# Side-chain changes in a minibinder against Globin-1

Target, Globin-1 from Anadara inaequivalvis: PSVYDAAAQLTADVKKDLRDSWKVIGSDKKGNGVALMTTLFADNQETIGYFKRLGDVSQGMANDKLRGHSITLMYALQNFIDQLDNPDDLVCVVEKFAVNHITRKISAAEFGKINGPIKKVLASKNFGDKYANAWAKLVAVVQAAL

Starting binder, 66 residues: MTKEEMIEELEKFEKESIEAFLEMYEAIAKNPDLSKKQKSQLKMDIVNAIDDLMDAVFEIKEKLRQ

A model of the two together, with the target as the first chain:
Amino acid sequence: PSVYDAAAQLTADVKKDLRDSWKVIGSDKKGNGVALMTTLFADNQETIGYFKRLGDVSQGMANDKLRGHSITLMYALQNFIDQLDNPDDLVCVVEKFAVNHITRKISAAEFGKINGPIKKVLASKNFGDKYANAWAKLVAVVQAAL
Amino acid sequence: MTKEEMIEELEKFEKESIEAFLEMYEAIAKNPDLSKKQKSQLKMDIVNAIDDLMDAVFEIKEKLRQ
Repeated sequence: PSVYDAAAQLTADVKKDLRDSWKVIGSDKKGNGVALMTTLFADNQETIGYFKRLGDVSQGMANDKLRGHSITLMYALQNFIDQLDNPDDLVCVVEKFAVNHITRKISAAEFGKINGPIKKVLASKNFGDKYANAWAKLVAVVQAAL
Repeated sequence: MTKEEMIEELEKFEKESIEAFLEMYEAIAKNPDLSKKQKSQLKMDIVNAIDDLMDAVFEIKEKLRQ
């Protein structure tokens, strides 16, 4: 499926769910970003190898590089949310984000491992499966570009 | 300068550079002369630049430790 085909799955209801959950999650980019990354590593230890540049990721919030990367991830997600109503612009920023992962050899399947951690972070803020499913559709747009 | 001191200087440079990039990110976001599209593209460029910086610093540090 093309990136445009995946973007087409972002229906009005999906966009609303993304925006509603992001209003809460995106308000604490540092805290929720670190939670997302540490959950990824806890549940998918094999992914740590892609992040050697971050040093000792077991240190969590105490690791300046992990904090920095986590904040940049959250800013990337903010950028996607901001472009939900303009599919051409969304595809452009998604493809630019994806280039960074292609150069690090992160496949679509490997990137999809973020869905579990996203679901857990959402659940921690009382956003259930409806919202996790919406975020999985946004993740699928990134996967289509990988 | 020892290898350890060189590594410390690189880490200081990295931390300061990440902070500067994030300040520039915010400046771009607030700039009334940039279109929404320009802001979106430049903000993603900064995100990618920070990851590339961390990779470059890591590679240099690894070579110093050999």

The site is almost entirely helical. At its center, target T72, Y75, A76, F80 and V93 offer a largely nonpolar surface beside K96 and N100. One flank carries the target's basic R53, K65 and R104, and the other its polar and acidic N79, D82, Q83 and D89. The binder lays its second helix across all three regions, while its first helix reaches target D64, K65 and Y75.

Nothing here is measured: all structures and effects on binding are a model's predictions. Each trial modifies the current lead, initially the starting binder, and is compared with it.

## Trial 1: Y25→M and N48→W

Together, Y25→M and N48→W are computed to be strongly unfavorable. In the current lead, binder Y25 rests against target Y75, while binder N48 hydrogen-bonds to the backbone of target K96 and touches N100. The variant cannot be placed reliably, so lost aromatic packing and crowding by tryptophan are only possible explanations.

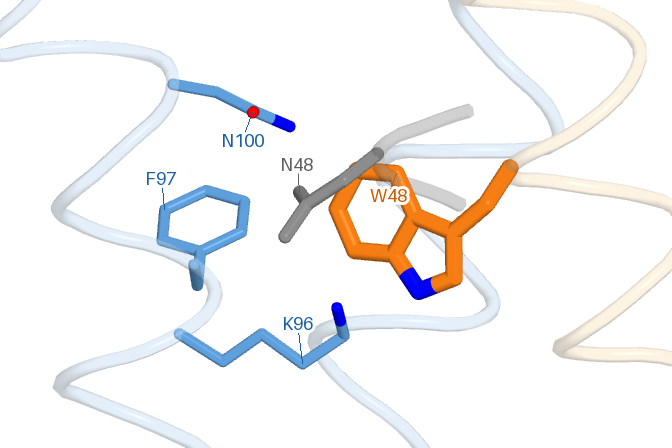
Binder N48→W, with the old side chain in gray, the new one in orange and target K96, F97 and N100 in blue. Throughout, dashed lines are the polar contacts of just the one model drawn; some don't hold up in repeat predictions, and the text doesn't count them.

## Trial 2: S40→H, Q41→S, M44→W and N48→T

The combination of S40→H, Q41→S, M44→W and N48→T is computed to be highly unfavorable. Binder M44 ordinarily nestles among target A76, F80, V93 and F97, and binder S40 hydrogen-bonds to target N79 and Q83. Larger rings may not fit here, but no dependable complex emerges to test that idea.

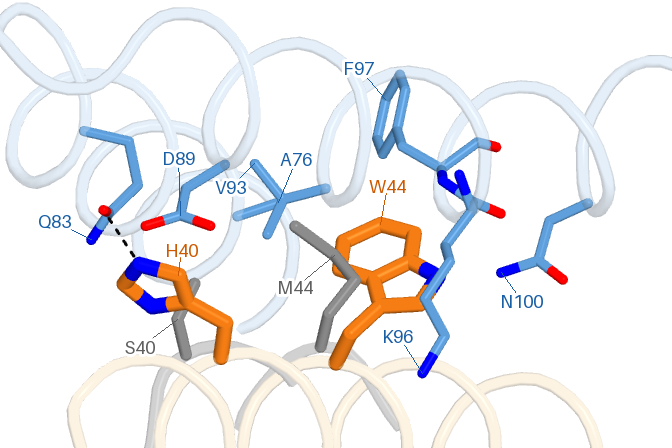
Binder M44→W and S40→H with target A76, Q83, V93 and F97.

## Trial 3: K36→Y, I50→H, M54→K and F58→Y

With K36→Y, I50→H, M54→K and F58→Y, the computed effect is probably unfavorable, and the current lead stays. Binder M54 lies against target R53, L54 and K65. Lysine there gains a hydrogen bond to target T72 but brings a positive charge near R53. That repulsion may outweigh the new hydrogen bonds from binder Y36 to target Q83 and N86. Binder H50 and Y58 keep their predecessors' partners.

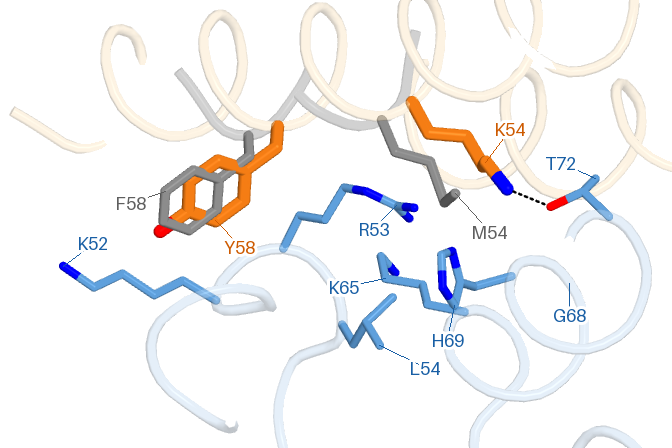
Binder M54→K and F58→Y with target K52, R53, L54, K65 and T72.

## Trial 4: E14→W, E26→F, M44→S and M54→E

E14→W, E26→F, M44→S and M54→E are computed to be unfavorable by a wide margin, leaving no credible bound arrangement. Serine is presumably too small and polar to replace binder M44 in its nonpolar surroundings. However, phenylalanine also cannot make binder E26's hydrogen bond to target Y75, and both other changes affect neighbors of target K65, so the cause is not isolated.

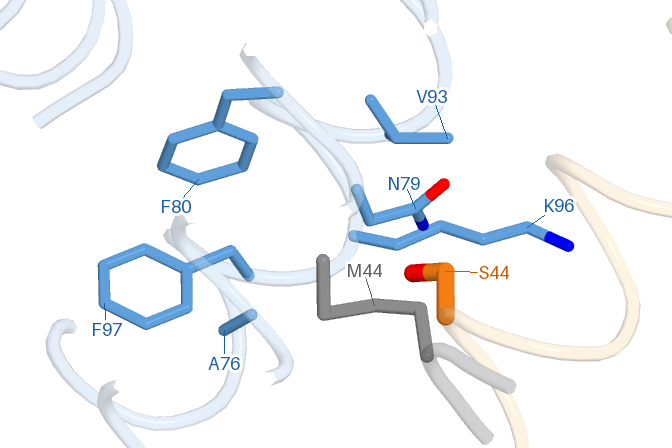
Binder M44→S with target A76, F80, V93 and F97.

## Trial 5: E8→K, N48→I, D51→S and F58→Y

The set E8→K, N48→I, D51→S and F58→Y is computed to be strongly favorable and gives a new current lead. Binder position 48 trades a hydrogen bond to the backbone of target K96 for packing against that residue, whose long hydrocarbon stem plausibly suits isoleucine. Binder S51 gives up aspartate's salt bridge to target R53 but hydrogen-bonds to N100 and R104. Binder Y58 still leans on target K52 and R53, and binder K8 has no lasting contact. No single change can claim the gain.

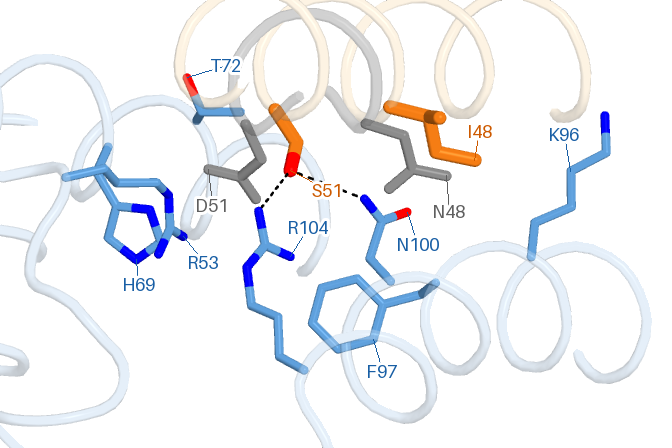
Binder D51→S and N48→I with target R53, K96, N100 and R104.

## Trial 6: K36→Y, M44→Y, V47→N and I48→W

Introducing K36→Y, M44→Y, V47→N and I48→W is computed to be very unfavorable. In the current lead, binder M44, V47 and I48 form a nonpolar patch covering the target from T72 and A76 across to K96. Adding bulky rings and a polar amide probably spoils that fit, although the variant yields no trustworthy structure to inspect.

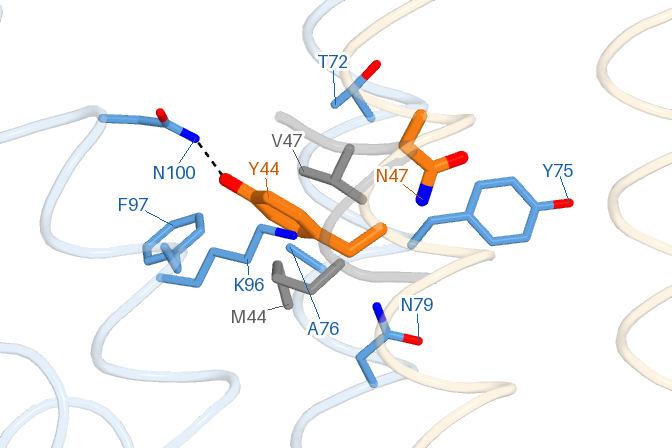
Binder M44→Y and V47→N with target T72, Y75, A76 and K96.

## Trial 7: M24→I and E26→D

M24→I with E26→D is computed to be sharply unfavorable. Binder position 24 has no steady partner before or after, and binder D26 keeps both the hydrogen bond and the packing with target Y75. Farther away, binder K37 stops resting on target D89, but the contacts do not explain so large a loss.

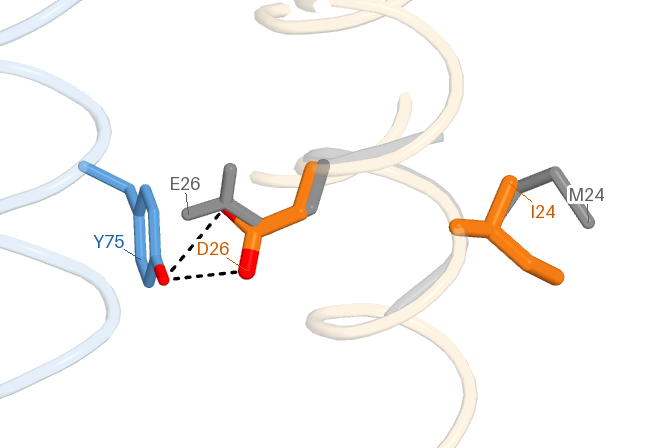
Binder E26→D and M24→I with target Y75.

## Trial 8: K36→N and K37→H

The pair K36→N and K37→H is computed to be favorable and is carried forward. Near the start of the second helix, binder K36 only grazes the target, whereas N36 hydrogen-bonds to target Q83. Binder H37 preserves the packing against target D89 and adds a hydrogen bond to it. Binder K43 also gains one to target N79. Shorter polar groups may align with this flank better than flexible lysines do.

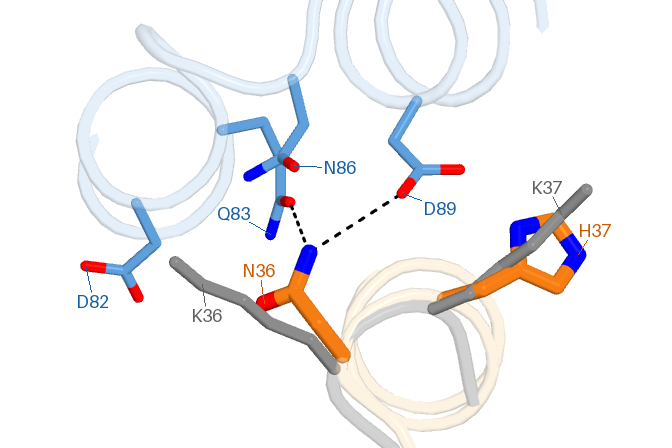
Binder K36→N and K37→H with target D82, Q83, N86 and D89.

## Trial 9: Q41→N and K61→E

Q41→N and K61→E are computed to be favorable, and both join the current lead. Binder N41 retains glutamine's hydrogen bond to target K96. At binder position 61, a like-charge approach to target K65 becomes a salt bridge, and binder E11 and E14 now engage the same lysine. Charge matching is the likelier explanation, though the changes are not separated.

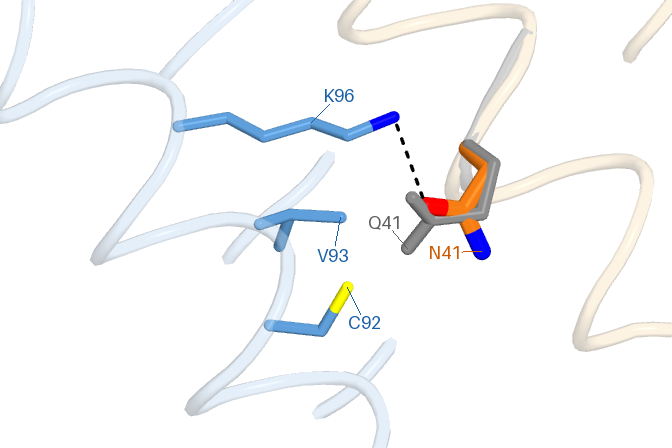
Binder Q41→N with target C92, V93 and K96.

## Trial 10: K8→A and S40→A

Making K8→A and S40→A is computed to be about neutral, so neither is kept. Binder position 8 remains without a stable contact. Binder A40 touches target Q83 as serine does, and its hydrogen bond to target N79 comes from the backbone, which suggests that the hydroxyl is dispensable.

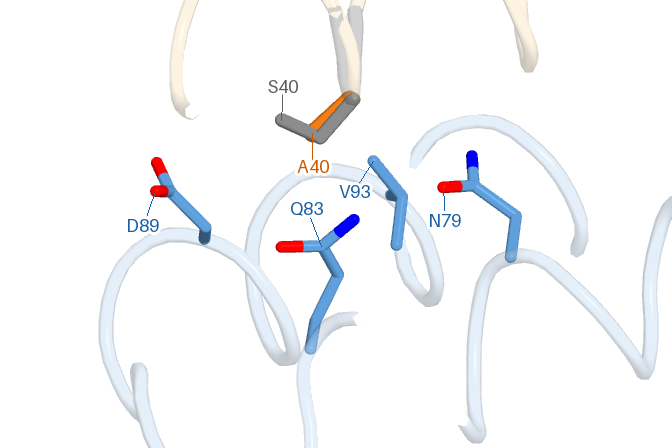
Binder S40→A with target N79, Q83, D89 and V93.

## Trial 11: E26→I and V47→Y

For E26→I with V47→Y, the computed result is unfavorable. Binder I26 still touches target Y75 but cannot hydrogen-bond to it. Binder Y47 keeps valine's contacts with target T72 and A76 and extends to F97 and N100. Meanwhile, binder I18 leaves target G68, and binder K43 loses its hydrogen bond to target N79. The ring may shift the helices, gaining local contact at the expense of the overall fit.

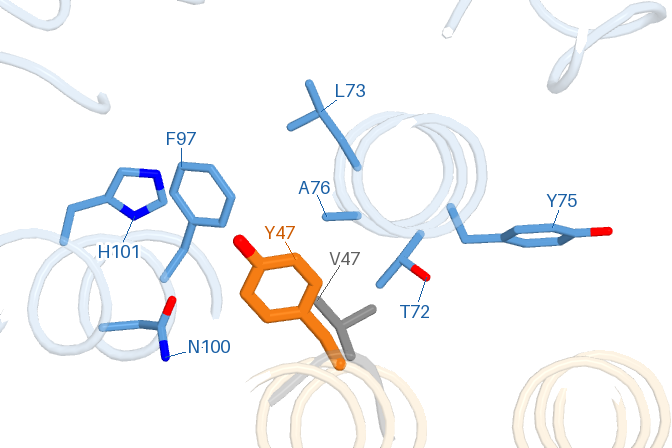
Binder V47→Y with target T72, A76, F97 and N100.

## Trial 12: H37→S and S51→D

H37→S and S51→D make little computed difference and are not adopted. Binder S37 keeps the hydrogen bond to target D89 without histidine's packing. Binder D51 bonds to target N100 but no longer to R104. Since aspartate returns with no evident net cost, D51→S may not be the main source of the gain in trial 5.

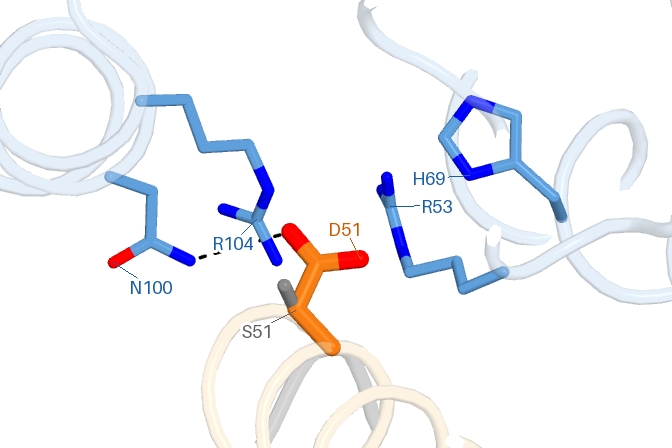
Binder S51→D with target R53, H69, N100 and R104.

## Trial 13: N36→D and S51→T

The changes N36→D and S51→T are computed to be roughly neutral, leaving the current lead in place. Binder D36 forfeits asparagine's hydrogen bonds to target Q83 and D89, and binder T51 holds target N100 but releases R104. These bonds seem to contribute little, perhaps because water can replace them.

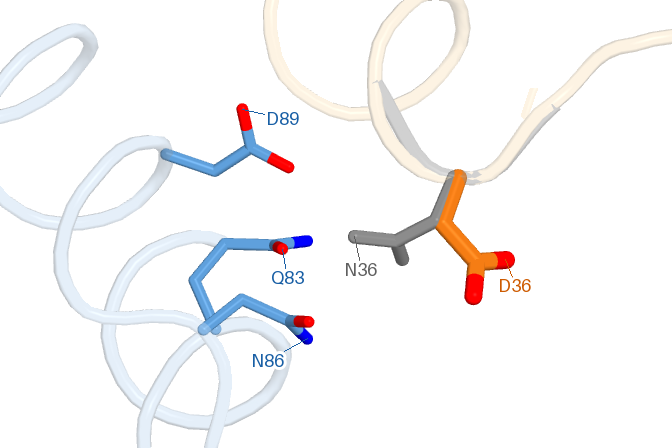
Binder N36→D with target Q83, N86 and D89.

## Trial 14: K43→R and E61→K

Pairing K43→R with E61→K is computed to be unfavorable. Binder R43 maintains the salt bridge to target D82 but loses the hydrogen bond to N79. Binder K61 again places a positive charge near target K65, which also loses its packing with binder E11 and its salt bridge with binder E14. This mirrors trial 9 and points to repulsion, although the arginine may contribute.

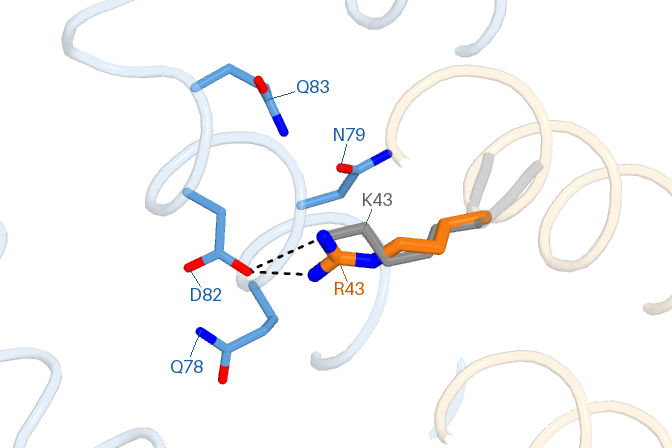
Binder K43→R with target Q78, N79, D82 and Q83.

## Trial 15: A29→D and I48→F

A29→D and I48→F leave the prediction about level and are set aside. Binder D29 brings a like charge close to target D82, while binder F48 moves its packing from target K96 to V99 and N100. Position 48 appears to accommodate phenylalanine by offering it different partners.

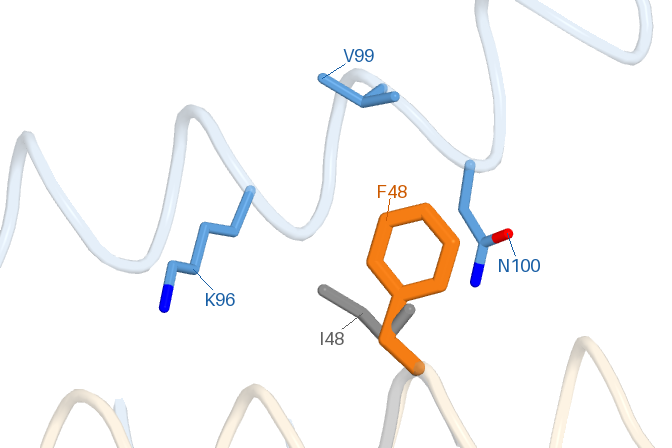
Binder I48→F with target K96, V99 and N100.

## Trial 16: E26→A and D55→E

With E26→A and D55→E, the computed effect is essentially neutral, and the current lead stands. Binder E55 bridges target R53 and R104 just as aspartate does, so either acid seems to serve. Binder A26 loses contact with target Y75, while binder K15 gains a salt bridge to target D64. This tolerance cautions against blaming trials 4, 7 and 11 simply on the loss of binder E26.

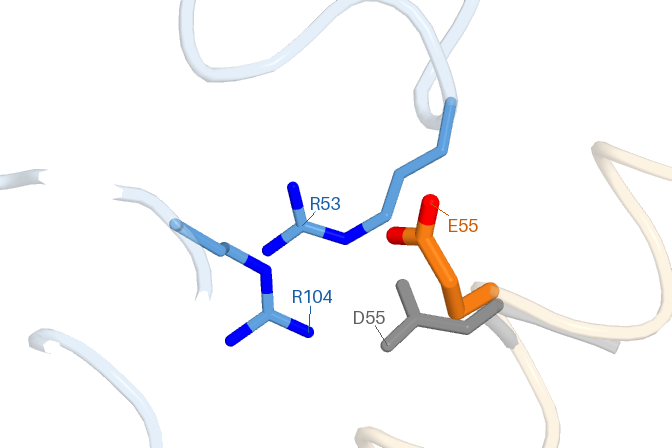
Binder D55→E with target R53 and R104.

## Trial 17: K15→E and E61→S

K15→E plus E61→S is computed to be neither favorable nor unfavorable, and is not retained. Binder E15 forms a salt bridge with target R67 but sits near the acidic D64, exchanging one repulsion for another. Binder S61 gives up the bridge to target K65. Unless the changes offset each other, avoiding a positive charge at position 61 may matter more than supplying a negative one.

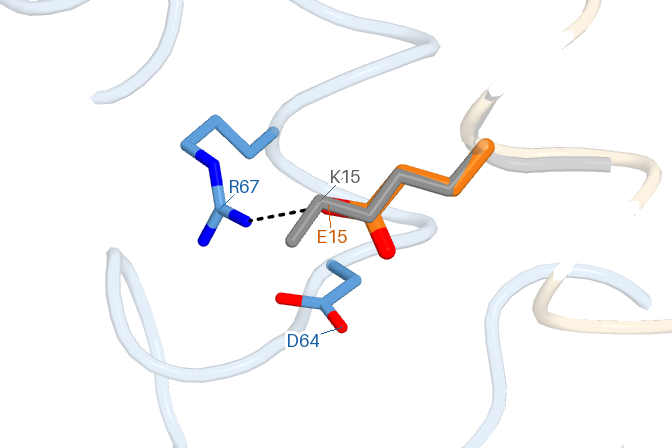
Binder K15→E with target D64 and R67.

## Trial 18: S40→A and I50→V

S40→A and I50→V are computed to be near neutral and are not carried forward. Binder A40 again preserves the contacts with target N79 and Q83, and binder V50 still reaches target T72. Binder N36 loses its hydrogen bonds without apparent cost, consistent with trial 13.

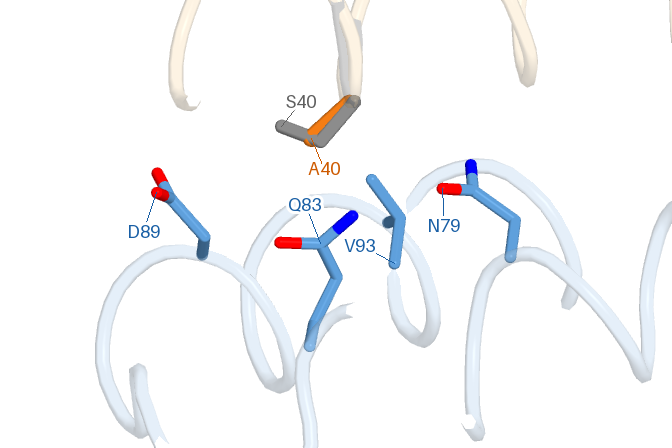
Binder S40→A beside target N79, Q83, D89 and V93.

## The resulting design

The best design is the variant from trial 9, computed to be far more favorable than the start, with a confidently predicted interface. It carries E8→K, K36→N, K37→H, Q41→N, N48→I, D51→S, F58→Y and K61→E.

Final binder: MTKEEMIKELEKFEKESIEAFLEMYEAIAKNPDLSNHQKSNLKMDIVIAISDLMDAVYEIEEKLRQ

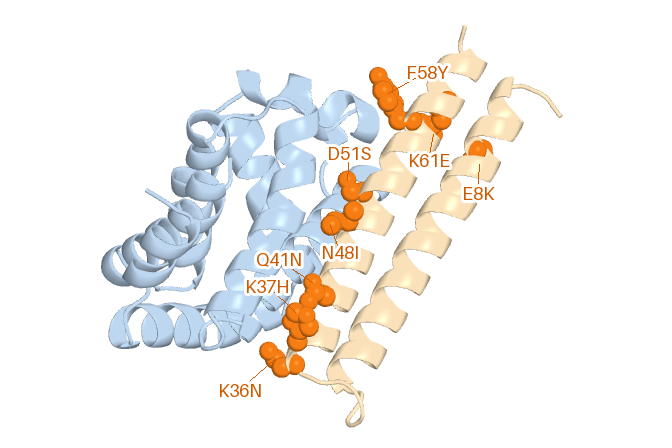
The whole final complex, with the target in pale blue, the binder in pale orange and side chains that differ from the start as orange spheres.

## What Globin-1 wants from a binder

The predictions favor a nonpolar center of moderately sized side chains: binder M44 against target A76, F80 and V93, binder V47 against target T72 and A76, and binder I48 along target K96. Beside them, binder L22 and Y25 cover target Y75.

On the basic flank, the favored designs have an acid at binder position 55 for target R53 and R104, a small polar residue at binder position 51 for target N100, and glutamate or serine at binder position 61. On the opposite flank, binder N36 and H37 are jointly preferred to lysines, though both positions tolerate substitution, and binder K43 pairs with target N79 and D82.

The predictions argue against aromatic residues or serine at binder position 44, tyrosine or asparagine at 47, tryptophan at 48, and lysine at 61 and possibly 54. They also disfavor M24→I together with E26→D. Each warning rests on changes made in combination, so it applies most firmly to those combinations.